The target is a CZB domain-containing protein from Campylobacter.

Target sequence: MSEFTRKFAALTEQSHNIQKSSTFIANSIFFNLVKLDHIAFKVNGYNRVFNRTGETLADHTSCRMGKWYTGKGKETFGKLPEFAKLEAPHKAVHDKINSAISLAKKCDDFECQNNKPQIIESLIAAEAASLQLFDTFKELSCNAKRNLEALLEKEGQSN

Starting binder sequence: SRLEAIARIQLLAIEYLLDNGRFNFKKLTDEELRRAFDAAGARGDFSPEDVEEAFQSAKRALEQ

Predicted structure:
Amino acid sequence: MSEFTRKFAALTEQSHNIQKSSTFIANSIFFNLVKLDHIAFKVNGYNRVFNRTGETLADHTSCRMGKWYTGKGKETFGKLPEFAKLEAPHKAVHDKINSAISLAKKCDDFECQNNKPQIIESLIAAEAASLQLFDTFKELSCNAKRNLEALLEKEGQSN
Amino acid sequence: SRLEAIARIQLLAIEYLLDNGRFNFKKLTDEELRRAFDAAGARGDFSPEDVEEAFQSAKRALEQ
Repeated sequence: MSEFTRKFAALTEQSHNIQKSSTFIANSIFFNLVKLDHIAFKVNGYNRVFNRTGETLADHTSCRMGKWYTGKGKETFGKLPEFAKLEAPHKAVHDKINSAISLAKKCDDFECQNNKPQIIESLIAAEAASLQLFDTFKELSCNAKRNLEALLEKEGQSN
Repeated sequence: SRLEAIARIQLLAIEYLLDNGRFNFKKLTDEELRRAFDAAGARGDFSPEDVEEAFQSAKRALEQ
């Protein structure tokens, strides 16, 4: 009967919309977790600059975001242009913090005079890269949301 | 967030210490370290509570 078919199609459509909304919320929670991870990464790096132990922190491929980027992140977002834009600032946060740690380790009071501009430049670059990384995640999240909204609009038109 | 404030205070304190010719942070007195963190807090307009926590975090790192 025609009414049953319309109701079933509407319920199927609602189920798809709920699934997409739940996926967006889960991705938003993950993006916030990655932001906190990289703020904590910077604090750990500053502590290593302070104590001059000189052991570098993980590179960008082995952190939680790095594993996501080559795995589920690529599967979910790999076709969005903002996804590729994550790599450079993400790598730069890790590389610049680790450069500052390495420069501080090698530095006694006389050699640190020569390394001072490079340590400062590395820390400033890490901060700029961190802000760019977080802005790029916002762009990715916005683009993913627009795709979900376009799907909801298209379903309303075709039915 | 509090963690974000701590990170920014520590960065500003490092800049202060390097600008003042202090490179071997292990040789700092507590007074020198406090001065750097107080200056960082004032420069960035951070709460005294966040400045104190950032200072204590740096002290713990220096004691390792």

All structures and outcomes here are computed, with each change judged by how a predicted interface scores rather than by experiment.

## Trial 1: position 14

The change I14->L, in the binder's first helix, comes out ahead in the prediction. Both side chains pack against the target's Y46, V49 and F50, and binder F25 now also reaches target R52. Leucine branches farther from the backbone than isoleucine, which may suit both the helix and this hydrophobic patch. The variant becomes the parent sequence.

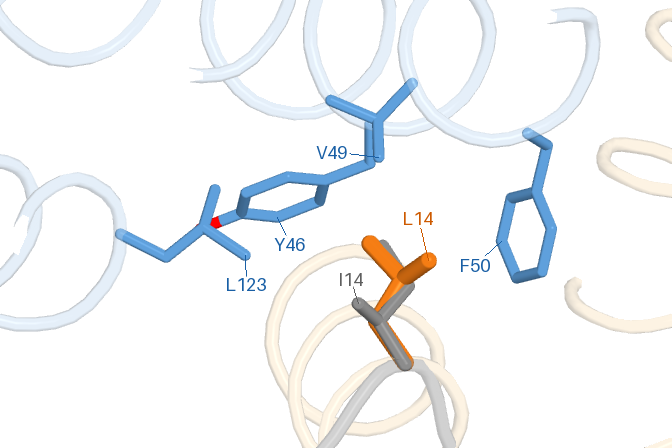
I14->L beside target Y46, V49, F50 and L123, with the old side chain gray, the new one orange and target residues blue. In every panel, a dashed line is a polar contact in that particular model; only those that persist from model to model count as bonds in the text.

## Trial 2: positions 26 and 61

Together, K26->D and A61->L are predicted to destabilize the complex greatly. In the parent sequence, loop residue K26 rests against target N51, and A61 in the third helix against target N47. The variant has no reliable placement on the target. Leucine may crowd a space that fits alanine, but the charge reversal could also be responsible.

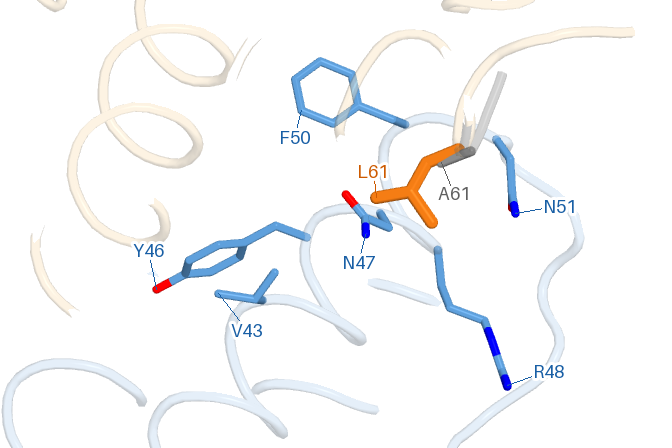
A61->L laid onto the parent's pose, near target N47, F50 and N51.

## Trial 3: positions 25 and 61

The pair F25->A and A61->K falls far behind in the prediction. Binder F25 normally covers target V49, F50 and R52 from the loop. One change removes that ring, while the other puts a long, charged side chain beside target N47. Either could explain why the model cannot settle on a binding arrangement.

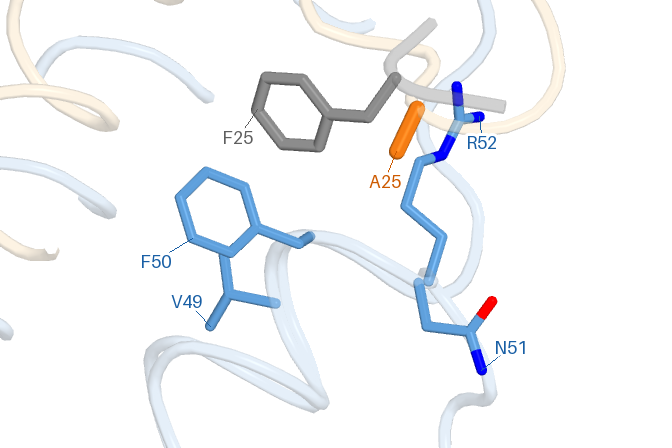
F25->A near target V49, F50, N51 and R52.

## Trial 4: position 23

F23->P is inferior by the score. In the binder's loop, F23 lies against target C107, C112, Q113 and K116, and its backbone hydrogen bonds to target R52. Proline touches only target D109, and binder F25 loses contact with V49 and R52. A smaller side chain and a constrained backbone probably disturb the loop as a whole.

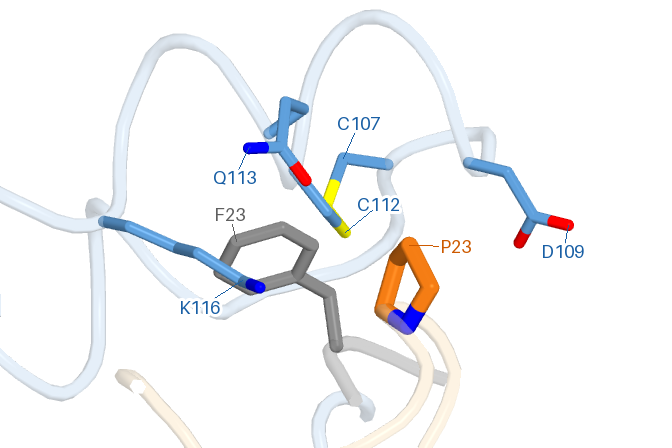
F23->P near target C107, D109, C112, Q113 and K116.

## Trial 5: position 15

E15->K leaves the prediction essentially level. The glutamate, in the first helix, only grazes target I124, and lysine finds no lasting partner. Elsewhere, binder F23 gains contact with target D109 and the backbone of binder A61 hydrogen bonds to target N51, without apparent benefit. The parent sequence keeps E15.

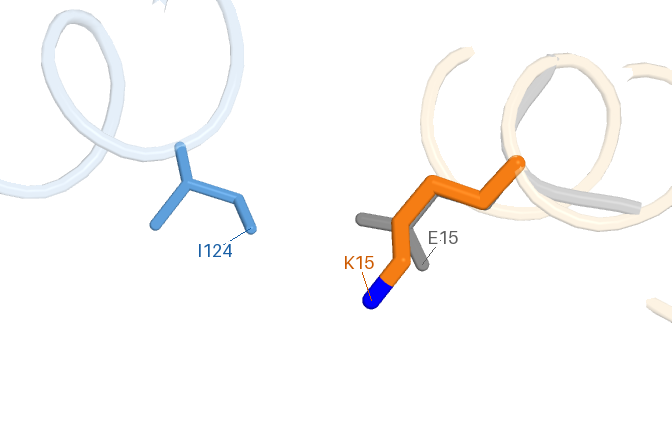
E15->K near target I124.

## Trial 6: positions 16 and 19

Y16->A with D19->E is predicted to stabilize the complex. Both sit in the first helix, where position 16 has no regular target contact before or after. D19 only brushes target K116 and I120, whereas the longer glutamate packs against I120, and binder L14 now reaches target L123. Extra reach may help, as may the preference of alanine and glutamate for helices, but the two contributions cannot be separated. Both changes enter the parent sequence.

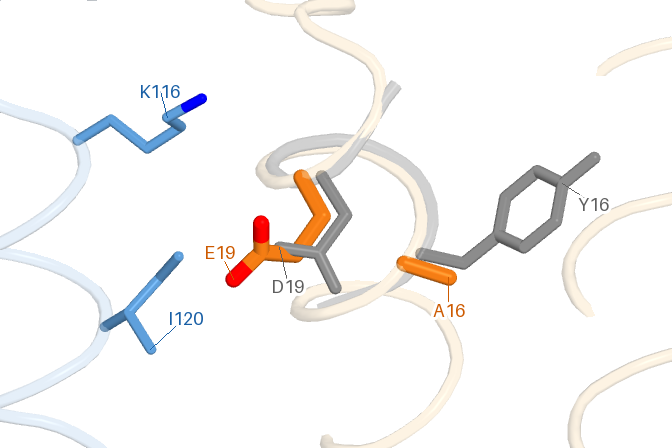
D19->E and Y16->A, with target K116 and I120.

## Trial 7: position 14

With L14->Y, the design comes out far behind in the prediction. Leucine sits among target Y46, V49, F50 and L123, and with tyrosine no dependable pose emerges. A rigid ring tipped with a hydroxyl is probably too large and too polar for this site.

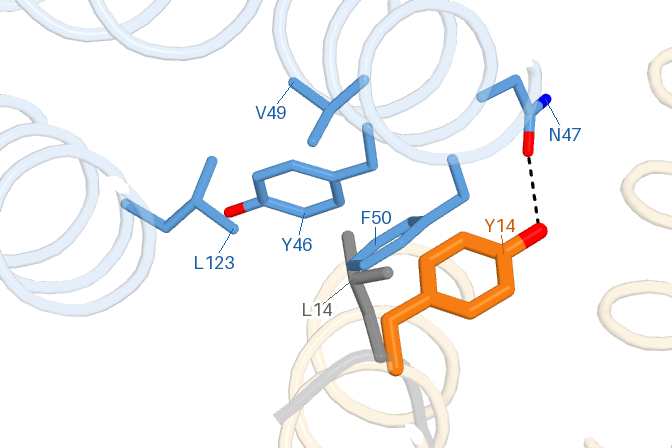
L14->Y among target Y46, N47, V49, F50 and L123.

## Trial 8: position 10

Q10->G is greatly inferior by the score. From the first helix, glutamine packs against target Y46 and hydrogen bonds to target N47. Glycine has no side chain for either job and also tends to loosen helices. These losses may together explain why the binder's position becomes uncertain.

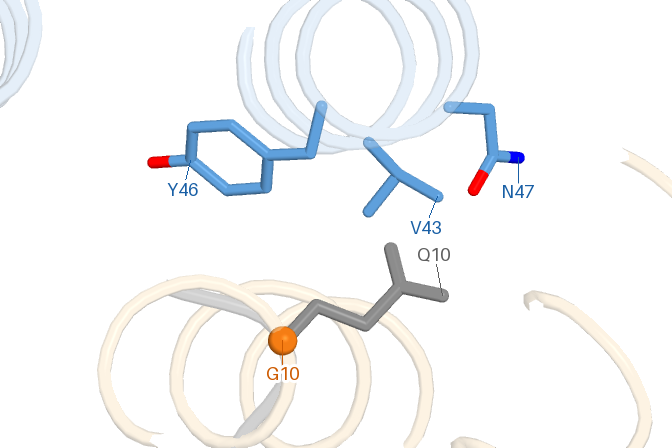
Q10->G laid onto the parent's pose, near target V43, Y46 and N47.

## Trial 9: position 14

L14->I, which restores the starting residue, is predicted to destabilize the complex severely. Isoleucine still meets target Y46, V49 and F50 but misses L123. Binder L17 also loses target F50, although binder L18 gains target K116. The two side chains are isomers, so shape appears to matter here beyond hydrophobicity alone.

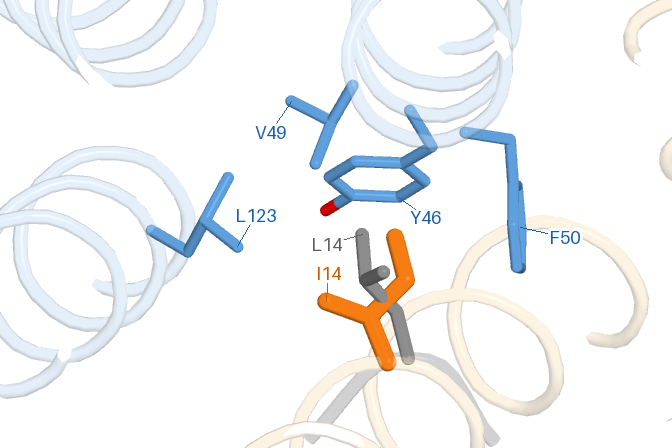
L14->I beside target Y46, V49, F50 and L123.

## Trial 10: position 11

The prediction puts L11->I far behind the parent sequence. Binder L11, about one helical turn from L14, contacts target Y46, L123 and E127. The isoleucine variant cannot be placed with confidence. As at position 14, branching next to the backbone may put bulk where it fits poorly.

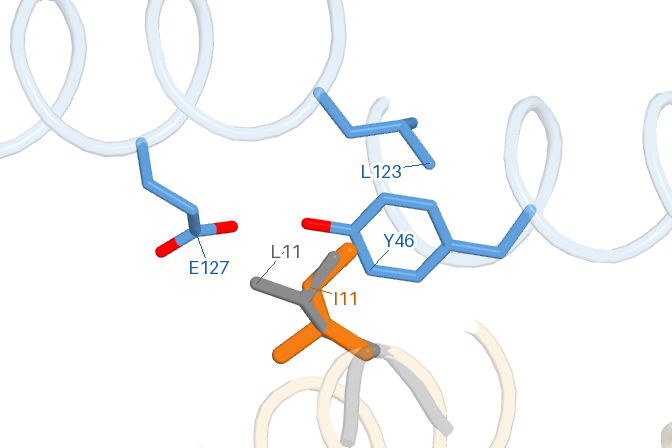
L11->I near target Y46, L123 and E127.

## Trial 11: positions 7 and 57

A7->L combined with S57->H is far inferior by the score. A7, in the first helix, lightly touches target I39, V43 and Y46, while S57, in the third, hydrogen bonds to target N47. Both replacements are larger, and no convincing complex results. Light contact need not mean spare room, although histidine could equally be disrupting the bond to N47.

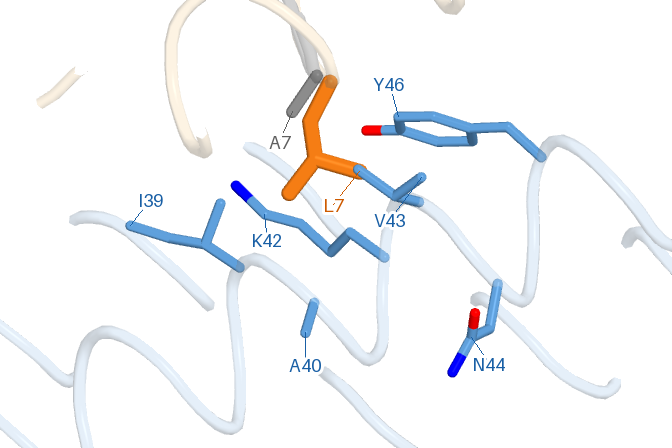
A7->L laid onto the parent's pose, near target I39, V43 and Y46.

## Trial 12: positions 8 and 24

R8->H and N24->A are jointly predicted to destabilize the complex by a wide margin. Binder R8, in the first helix, is marginally in touch with target E127, and the shorter, mostly neutral histidine loses that contact. Loop position 24 skims target R52 either way. Binder F23 trades target Q113 for R52 and A104, and binder L62 leaves target F50. These modest shifts do not clearly explain so large a drop.

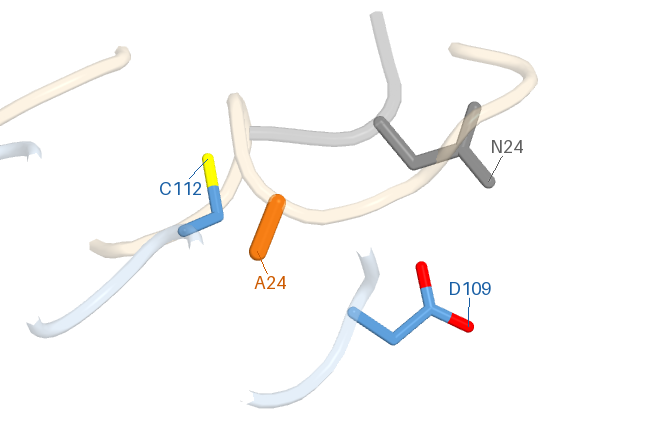
N24->A near target D109 and C112, with the old binder laid onto the new pose.

## Trial 13: positions 14 and 18

L14->F with L18->M finishes far behind in the prediction. Farther along the first helix, methionine extends position 18's contact from target I120 to K116 and I119 as well. Phenylalanine, however, keeps only F50 of leucine's partners. Binder L17 and F37 both lose target F50, and binder S57 loses its bond to target N47. The ring may wedge the surfaces apart, consistent with the tyrosine result, though methionine's share is unknown.

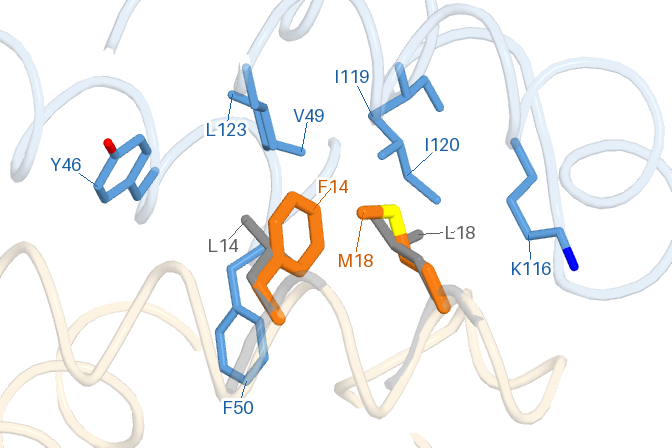
L14->F and L18->M, with target Y46, F50, I119, I120 and L123.

## Trial 14: positions 19 and 26

By the score, E19->D plus K26->M is greatly inferior. In the parent sequence, E19 packs against target I120, while K26 has only fleeting contact with target N51 and T53. The variant yields no trustworthy pose. Shortening residue 19 or removing the loop's positive charge might matter, but these few contacts leave the size of the effect unexplained.

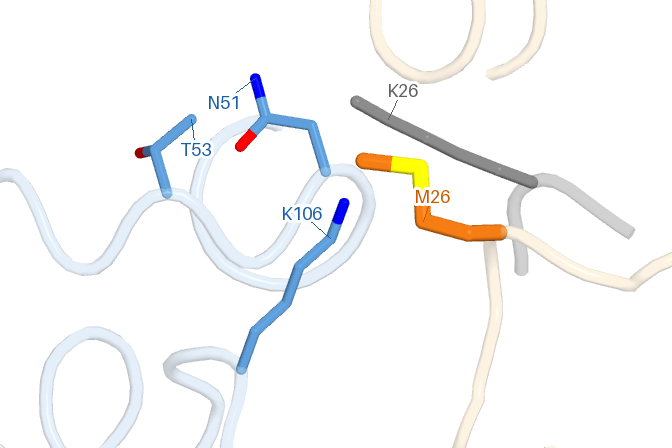
K26->M near target N51, T53 and K106.

## Trial 15: positions 3 and 61

L3->A and A61->G together come out behind in the prediction. At the start of the first helix, L3 covers target I39 and A40, whereas alanine scarcely reaches I39. Glycine keeps the backbone hydrogen bond to target N51 but gives up packing against N47. Binder Q10 also loses its bond to N47, and binder F23 swaps target Q113 for I119. Trimming both side chains probably leaves the interface less well filled.

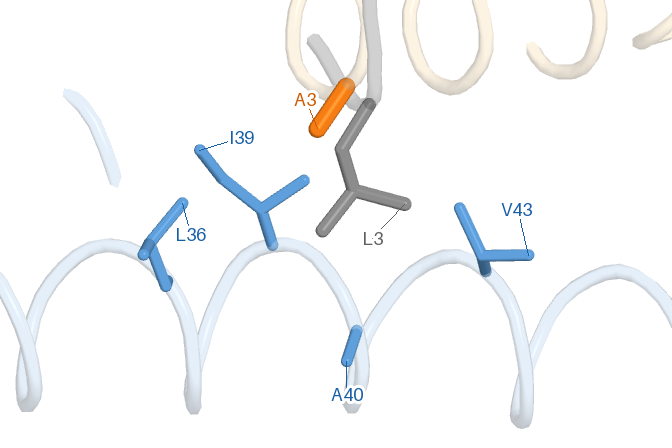
L3->A near target L36, I39, A40 and V43.

## Trial 16: position 15

E15->K, now in a parent sequence carrying A16 and E19, is superior by the score. Where glutamate just brushes target I124, lysine packs against target I120, although binder F23 loses target Q113 and its backbone bond to R52. Lysine's hydrocarbon stem can cover a nonpolar surface, and its charge might pair with binder E19 one turn away. Since the same change was neutral in trial 5, its value appears to depend on its neighbors. K15 is carried forward.

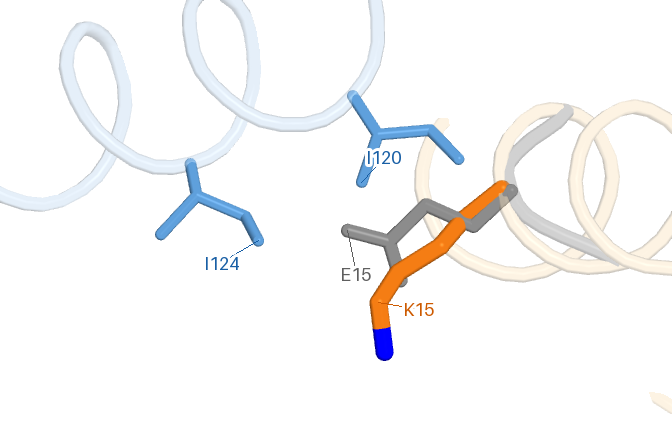
E15->K beside target I120 and I124.

## Trial 17: positions 57 and 62

In the third helix, S57->N with L62->I is predicted to stabilize the complex. Asparagine hydrogen bonds to target N47 as serine does, and isoleucine packs against target F50 as leucine does. Binder F23 regains its backbone bond to target R52. The unchanged partners do not explain the gain, which may reflect a finer fit from either change. Both are kept.

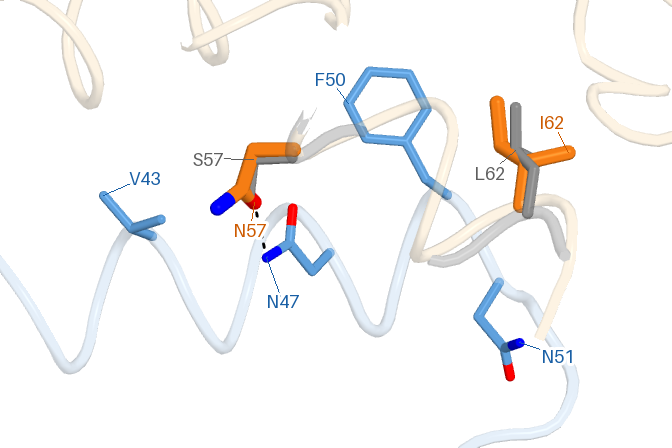
S57->N and L62->I, with target V43, N47, F50 and N51.

## The resulting design

The best design is the variant from trial 17, carrying I14->L, E15->K, Y16->A, D19->E, S57->N and L62->I. It comes out far ahead of the starting binder in the prediction, with a confidently modelled interface.

Final binder sequence: SRLEAIARIQLLALKALLENGRFNFKKLTDEELRRAFDAAGARGDFSPEDVEEAFQNAKRAIEQ

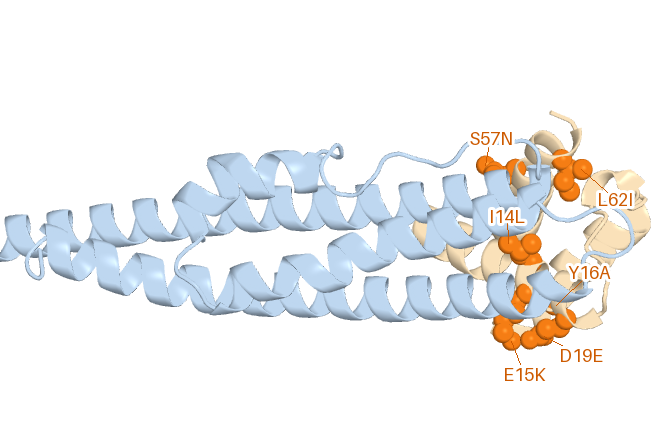
The final complex, with the target pale blue, the binder pale orange and side chains that differ from the start as orange spheres.

## What this target wants

The predictions favor a closely fitted hydrophobic core around target Y46, V49, F50 and L123. Leucine is preferred at binder positions 11 and 14, while binder F25, F37, A58 and I62 surround target F50. Along the first helix, L3 covers target I39 and A40, and K15 and L18 cover the patch around target I120, with lysine favored only once A16 and E19 are present.

At the polar sites, the predictions favor hydrogen bonding side chains at binder positions 10 and 57, both directed at target N47. The final model also pairs binder R8 with target E127 in a salt bridge, and sets the ring of binder F23 against target R52, C112 and K116.

The predictions most clearly disfavor isoleucine at binder position 11 or 14, tyrosine at 14, glycine at 10 and proline at 23. Evidence from paired changes is less certain, but it argues for keeping A7 and A61 as alanine, retaining K26, and avoiding phenylalanine at 14 or smaller side chains at 3 and 25.